Designing a minibinder against a ribosomal RNA adenine dimethylase domain protein

A tyrosine in a helix near the target's amino terminus stood amid a largely hydrophobic site, and the starting design gathered histidine, proline and aromatic side chains around it. The target was a ribosomal RNA adenine dimethylase domain protein from Bacillota, possibly a single domain of it, and the binder was a 64-residue minibinder. All structures and binding outcomes here were predicted by computation, and none came from an assay.

Target sequence: MLQFIKQYIKHPSKVGAVAPSSRYLAEQMMETINFNRCQCIVEYGAGTGVFTKEIIKRKKEDTLFLVIEENEVFYRELLQQFGEYENVRIIHGKAEQVDQYLKQYDQSKADYIVSGIPFASLPKVVSNQILRKTETVLGGKGVFITFQYTMFKKKLFERYFTVRRYKKVYRNVPPANVLVMKNKEGILC

Starting design: NLEARRKELMELLRELQRAAARAIADGSAVSRRHLIPYVFFMNYTRELIGQVDALANGESDDDQ

Modelled complex:
């Protein structure tokens, strides 16, 4: 994989399948979302907006969609592309403040959280802060959907959540692991 | 060797960051199309660096 990435940087136009392969990952990230029965969706780490675009296409107009991006450059790009859509809010901020953002829009819970954050690259303190807040705002009914390229942080996710579905997306470049998660049953008590 | 592996990964991450920055500065539709893979490759590389750092510190990504 690393040599492939180096060759792509040198000659990106010679590898025509790489740019469109993200559609396979995006489809798997969206597959378990019931857009017809969803009031509130949150996205962490939207980046270039690959999932952002798909969520906007599929969500009902009245569904609240919060898009959280910490990187100022990507935040400005997302705001330019998606800032005019009704009930879409582009937020320059950190995912560990998700509860505060939801409160600003009179929400205490999210039905779905979609994350593009590379948790495997984060300090453990930061990962735990994000996952604790995610646990809080999902409640008993919410669903957390993320992808990881490596599974070495699997135990971290399992500390907070039950993994309801796992799928490796071989057609994505690089191949990615999609996890669909819910809070553990004891959270309601 | 974890140190050599980490150095290789850091070098690749810097190359990707420069490629992403060039794609943003250029702004053409062709250049922006490649920005998506560059960002995914950066995050892939960051996950591998995190794995190397965890192994170097005796932390386990224990899949047991």
């Amino acid at each position: 994989m690393l040599q492939f990435i180096k060759q792509y940087i040198k000659h990106p136009s010679k590898v025509g399948a790489v740019a469109p392969s993200s559609r396979y990952l995006a489809e798997q990230m969206m597959e378990t979302i019931n857009f017809n029965r969803c009031q509130c969706i949150v996205e962490y780490g939207a980046g270039t907006g690959v999932f952002t675009k798909e969520i906007i296409k599929r969500k009902k107009e009245d569904t609240l969609f919060l898009v959280i991006e910490e990187n100022e450059v990507f935040y400005r790009e997302l705001l330019q592309q998606f800032g005019e859509y009704e009930n879409v809010r582009i937020i320059h901020g950190k995912a560990e403040q998700v509860d505060q953002y939801l409160k600003q829009y009179d929400q205490s819970k999210a039905d779905y959280i979609v994350s593009g954050i590379p948790f495997a690259s984060l300090p453990k303190v930061v990962s735990n802060q994000i996952l604790r807040k995610t646990e809080t705002v999902l409640g008993g009914k919410g669903v957390f959907i993320t992808f990881q390229y490596t599974m070495f942080k699997k135990k971290l996710f399992e500390r907070y959540f039950t993994v309801r579905r796992y799928k490796k997306v071989y057609r994505n470049v690089p191949p990615a692991n999609v996890l669909v998660m819910k809070n553990k049953e004891g959270i309601l008590c | 060797n974890l140190e050599a592996r980490r150095k290789e990964l850091m070098e690749l991450l810097r190359e990707l960051q420069r490629a992403a920055a060039r794609a943003i500065a250029d702004g053409s539709a062709v250049s922006r199309r490649h920005l998506i893979p560059y960002v995914f490759f950066m995050n892939y590389t960051r996950e591998l660096i995190g794995q190397v750092d965890a192994l170097a510190n005796g932390e386990s990504d224990d899949d047991q």

The binder's first helix leaned on the target's Leu2, Ile5, Lys6 and Ile9. Its second helix passed that tyrosine, Tyr8, and ran on toward the target's Tyr149 and Phe152, ending in a loop. Each trial made one substitution in the reference, the best design up to that point.

The first trial changed phenylalanine 41 to proline, and the design ranked far worse. In the middle of the second helix, the phenylalanine had rested against the target's Ile5, Tyr8, Val18, Val173 and Pro174. With proline, the binder could not be placed with confidence. Losing the ring and disrupting the helix's backbone hydrogen bonds were both plausible causes.

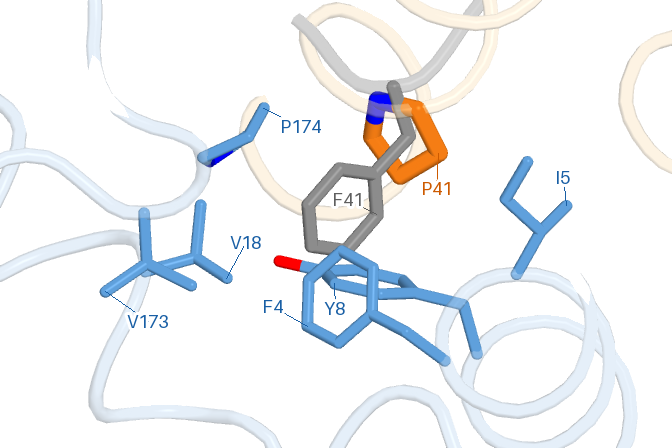
Phenylalanine 41 to proline, with the old side chain gray, the new one orange, and target residues including Ile5, Tyr8, Val18 and Pro174 blue. Here and below, any dashes link polar atoms that lie close in one sampled model; the description keeps to bonds found in a majority of the models.

Leucine 48 to methionine, further along that helix, scored level with the reference. Leucine had only grazed the target's Leu2 and Thr150. The more flexible methionine settled against Thr150, to no apparent benefit.

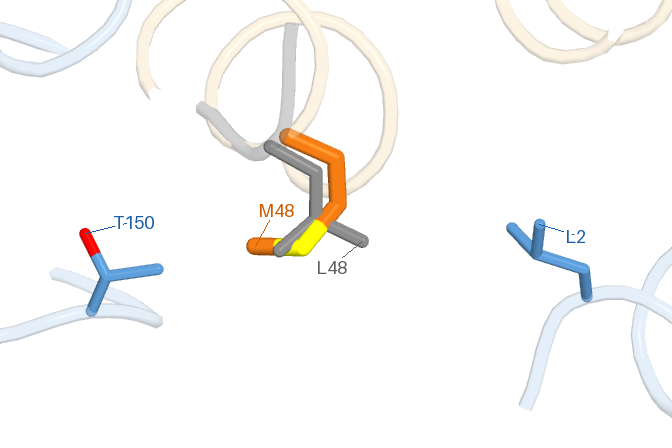
Leucine 48 to methionine, with the target's Leu2 and Thr150.

With arginine 33 to glutamate, computed binding held steady. Early in the second helix, arginine had lain against the target's Ala19, which glutamate scarcely reached. Tolerance of the reversed charge suggested that this position contributed little.

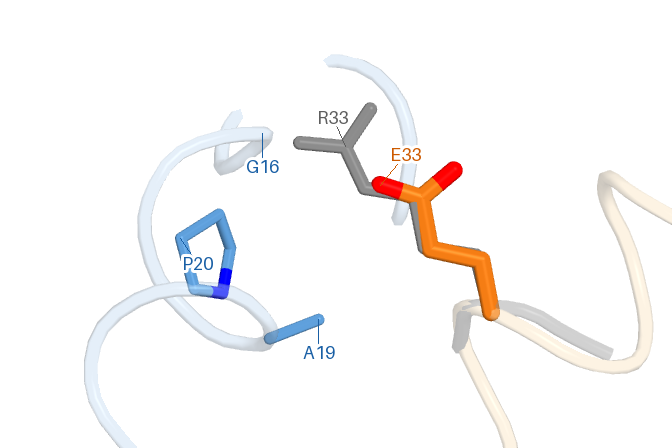
Arginine 33 to glutamate, with the target's Gly16, Ala19 and Pro20.

Glutamine 64 to lysine, at the binder's last residue, ranked about the same. Glutamine had found no stable partner, whereas lysine touched the target's Lys124 and made a backbone hydrogen bond with its Arg159. Contacts at a mobile chain end may have been too fleeting to matter.

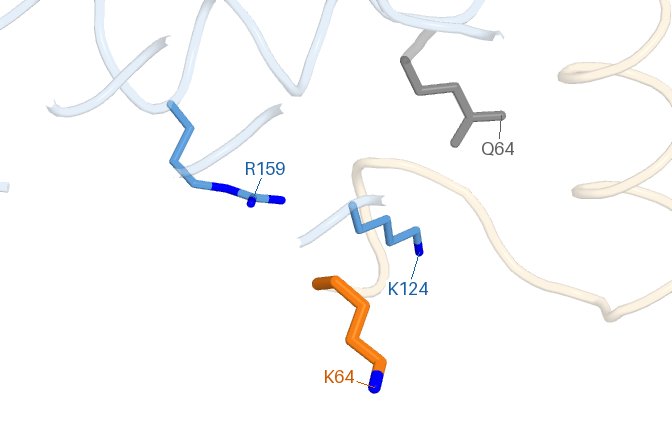
Glutamine 64 to lysine, with the target's Lys124 and Arg159 and the old binder laid onto the new pose.

Next came tyrosine 38 to methionine, which scored alongside the reference. This second-helix tyrosine had covered the target's Tyr8 and Ile9. Methionine kept only Tyr8, with which the binder's His34 gained a backbone hydrogen bond. An aromatic ring seemed optional here.

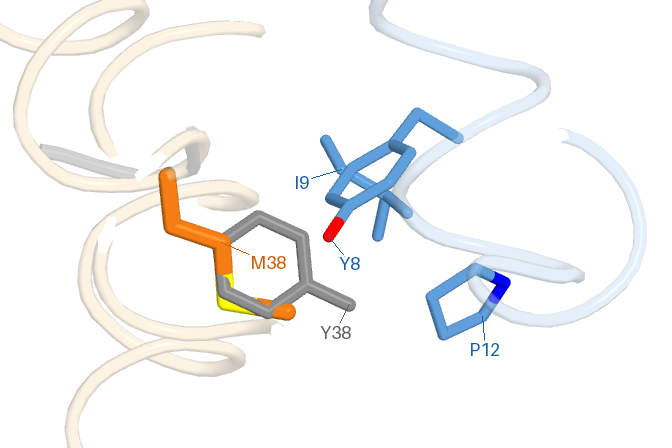
Tyrosine 38 to methionine, with the target's Tyr8, Ile9 and Pro12.

Changing arginine 32 to lysine left the ranking essentially unchanged. Both residues formed a salt bridge from the start of the second helix to the target's Glu77, as their shared positive charge allowed.

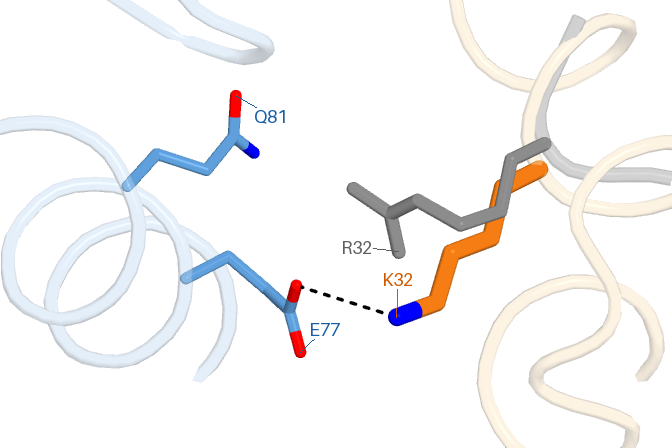
Arginine 32 to lysine, with the target's Glu77 and Gln81.

After glutamate 47 to serine, computed binding hardly moved. Glutamate had reached from the second helix to the target's Pro118, Ala120, Gln148 and Tyr149, and had hydrogen-bonded to the Tyr149 backbone and to Thr150. Serine merely brushed that surface, so the contacts did not explain the result. Perhaps glutamate's bonds only repaid the cost of pulling its charge out of water.

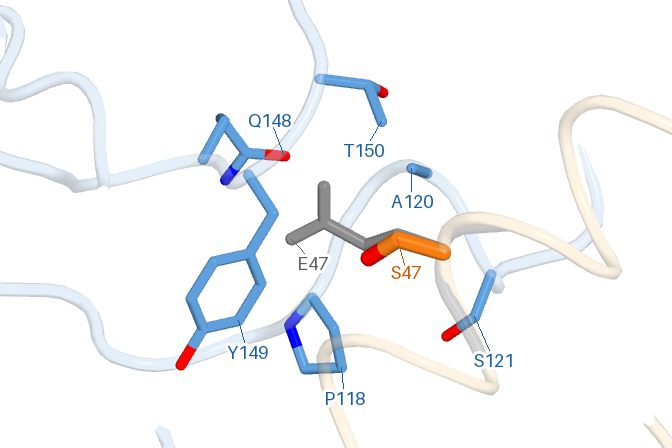
Glutamate 47 to serine, with target residues including Pro118, Ala120, Tyr149 and Thr150.

Tyrosine 44 to alanine scored below the reference. A helical turn beyond the binder's Phe41, the tyrosine had spanned the target's Met1, Ile5, Tyr149 and Pro174. Alanine retained only Tyr149. Since alanine suits helices well, the loss of hydrophobic packing was the likely cause.

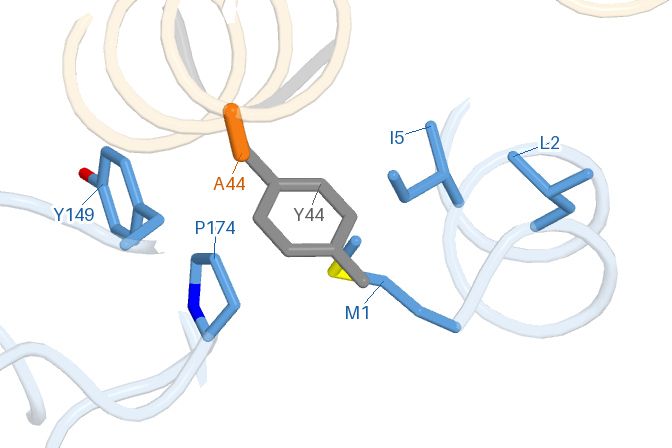
Tyrosine 44 to alanine, with the target's Met1, Leu2, Ile5, Tyr149 and Pro174.

For leucine 35 to isoleucine, the rank stayed about where it was. Leucine, in the second helix, had pressed on the target's Thr48, and isoleucine made only glancing contact. The binder's Ile24 and Phe40 also slipped off the target's Val73 and Val50, respectively, without evident cost.

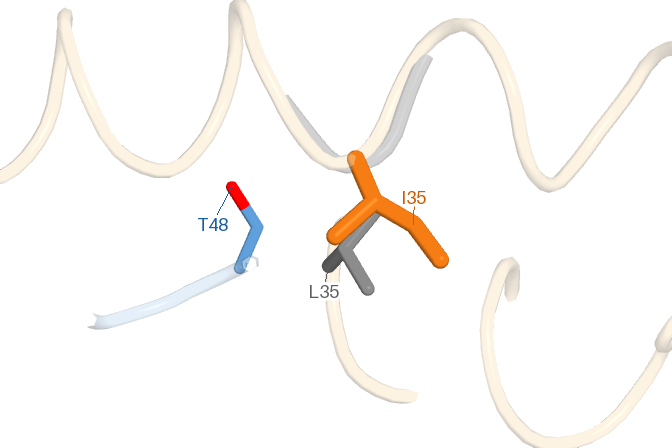
Leucine 35 to isoleucine, with the target's Thr48.

Glutamine 51 to valine ranked better, and this design became the reference. Both side chains, late in the second helix, lay against the target's Phe152. The partner was unchanged, but a nonpolar valine probably suited the aromatic ring better than a polar amide did.

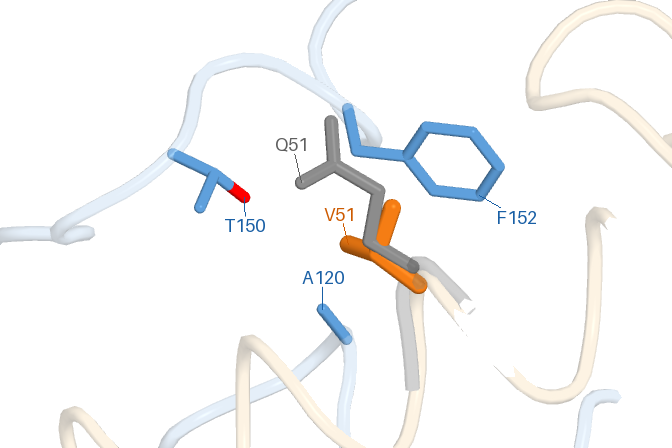
Glutamine 51 to valine, with the target's Ala120, Thr150 and Phe152.

When aspartate 61 to proline was added, computed binding went up, and the substitution was carried forward with Val51. Both residues met the target's Phe152 from the binder's terminal loop. The binder's Gln64 now reached that ring too, and its Glu59 formed a salt bridge with the target's Lys124, though its Glu47 lost a hydrogen bond to the target's Thr150. Proline may have stiffened the loop while giving the ring an uncharged neighbour.

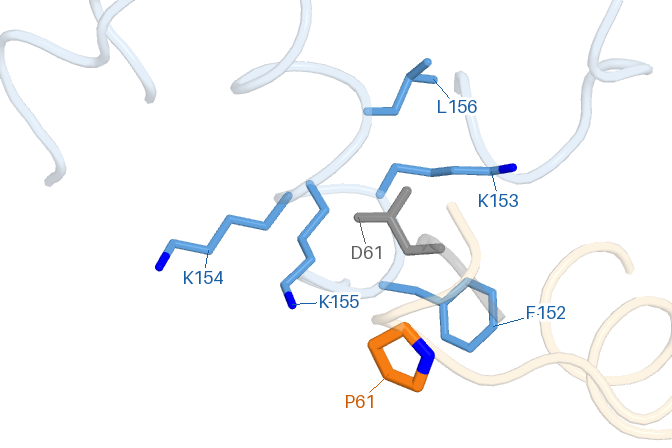
Aspartate 61 to proline, with the target's Phe152 through Leu156.

In the first helix, isoleucine 24 to valine scored on a par with the new reference. Isoleucine had only skimmed the target's Val73 and Phe74, while valine rested on Val73. Either hydrophobic residue seemed adequate at this edge.

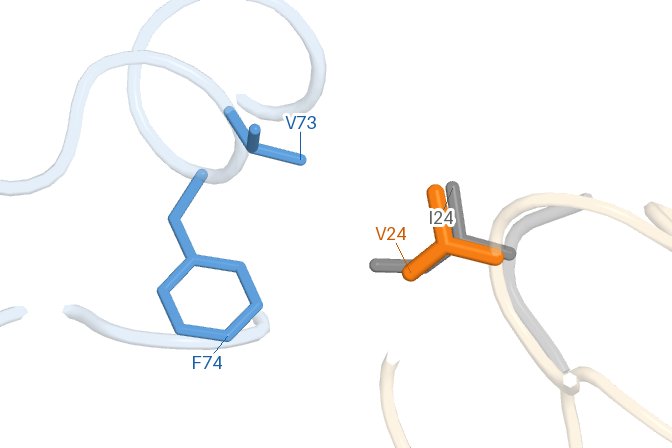
Isoleucine 24 to valine, with the target's Val73 and Phe74.

Histidine 34 to aspartate sent computed binding down. From the second helix, histidine had hydrogen-bonded to the target's Tyr8 and nestled against both Tyr8 and Pro12. Aspartate hardly reached Tyr8, and the binder's Leu35, Tyr38 and Phe40 each lost packing, despite new contacts elsewhere. A short, charged side chain was apparently a poor replacement for a ring that could both pack and hydrogen-bond.

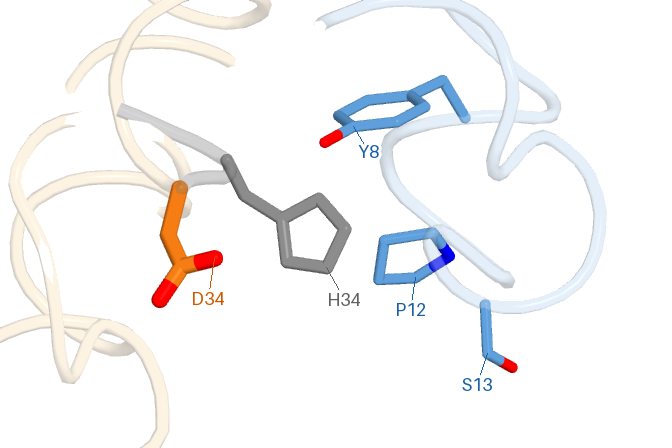
Histidine 34 to aspartate, with the target's Tyr8, Pro12 and Ser13.

Valine 51 to alanine scored far below the reference. Alanine still touched the target's Phe152, but the binder's Ala54 no longer did. The binder also lost the backbone hydrogen bond between its Phe40 and the target's Tyr149, and the salt bridge from its Asp62 to the target's Lys155, although its Glu47 regained the bond to the target's Thr150. Taken with the glutamine result, this suggested that position 51 needed nonpolar bulk, with a lone methyl too small to hold the region in place.

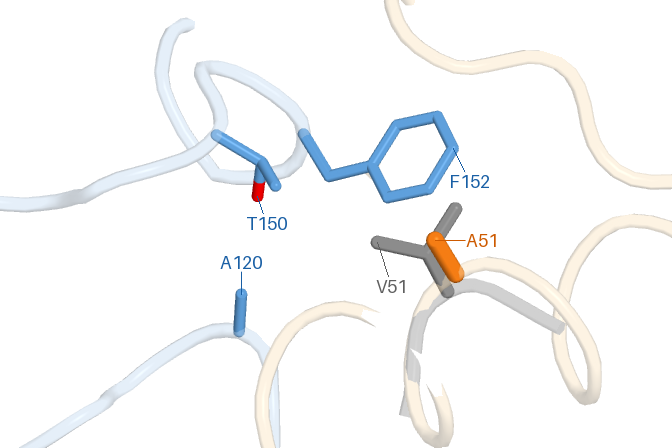
Valine 51 to alanine, with the target's Ala120, Thr150 and Phe152.

The substitution of glutamate 15 to aspartate made no real difference to the rank. Both acids sat on the first helix, just within reach of the target's Ile9, so the shorter one had little to lose.

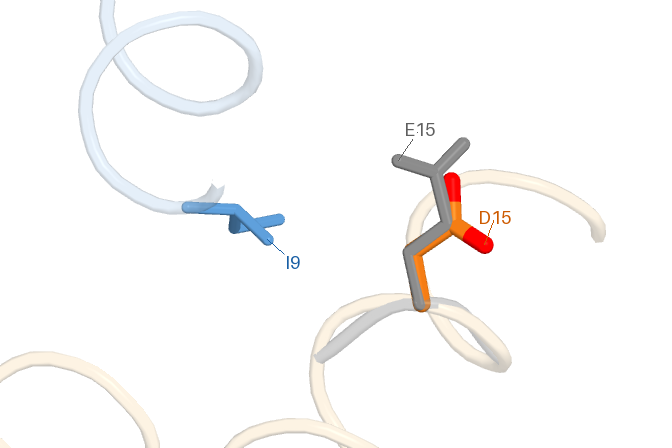
Glutamate 15 to aspartate, with the target's Ile9.

Leucine 12 to valine, on the same helix, scored even with the reference. Leucine had contacted the target's Leu2 and Ile5, and valine met Leu2 and Lys6. Meanwhile the binder's Glu8 reached the target's Leu2, and its Phe41 the target's Phe4, possibly compensating for the smaller side chain.

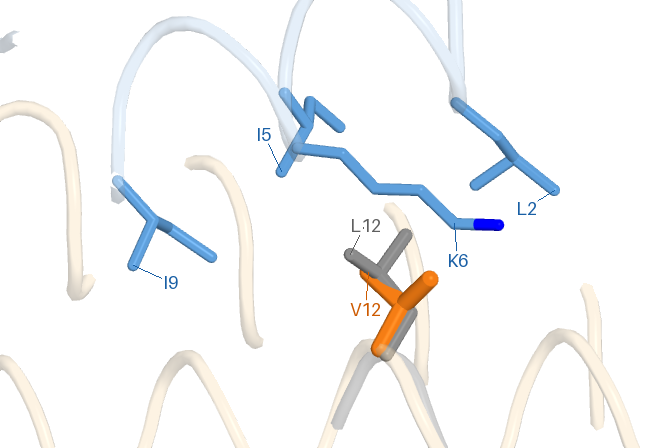
Leucine 12 to valine, with the target's Leu2, Ile5, Lys6 and Ile9.

With asparagine 43 to leucine, the design ranked neither better nor worse. Both residues leaned from the second helix onto the target's Pro118. The binder's neighbouring Glu47 left the target's Pro118 and Ala120 but recovered its hydrogen bond to Thr150, so gains and losses may have cancelled.

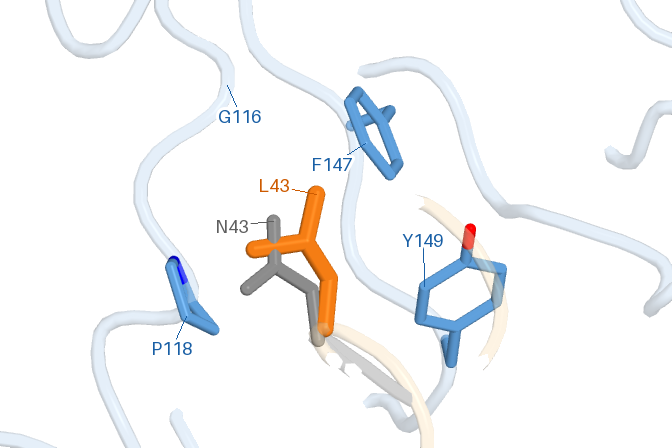
Asparagine 43 to leucine, with the target's Gly116, Pro118, Phe147 and Tyr149.

The best design overall carried glutamine 51 to valine and aspartate 61 to proline. It ranked far better than the start, and its interface was predicted with confidence.

Final design: NLEARRKELMELLRELQRAAARAIADGSAVSRRHLIPYVFFMNYTRELIGVVDALANGESPDDQ

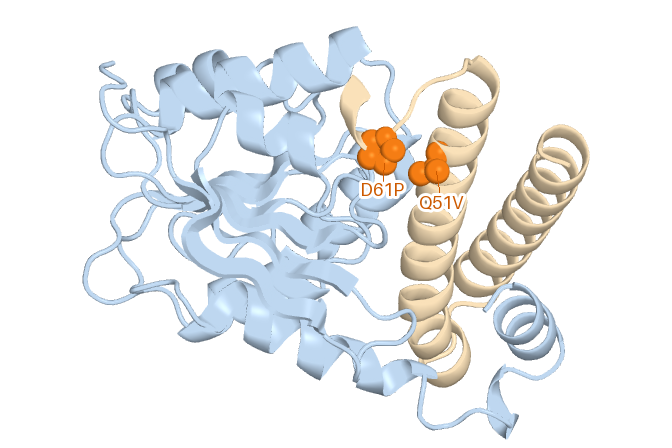
The final complex, target pale blue and binder pale orange, with the substituted side chains, Val51 and Pro61, as orange spheres.

The predictions favored a binder with an intact second helix, large aromatic side chains at its positions 41 and 44 over the target's Ile5 and Pro174, and histidine at its position 34 beside the target's Tyr8. Around the target's Phe152, they favored nonpolar partners: valine at binder position 51 and proline at 61. The binder's Pro37 and Phe40 also packed broadly, but were never varied. Binder positions 12, 15, 24, 32, 33, 35, 38, 43, 47, 48 and 64 tolerated the substitutions tried, without gain. For predicted binding, the things to avoid were proline at 41, aspartate at 34, and trimming 44 or 51 to alanine.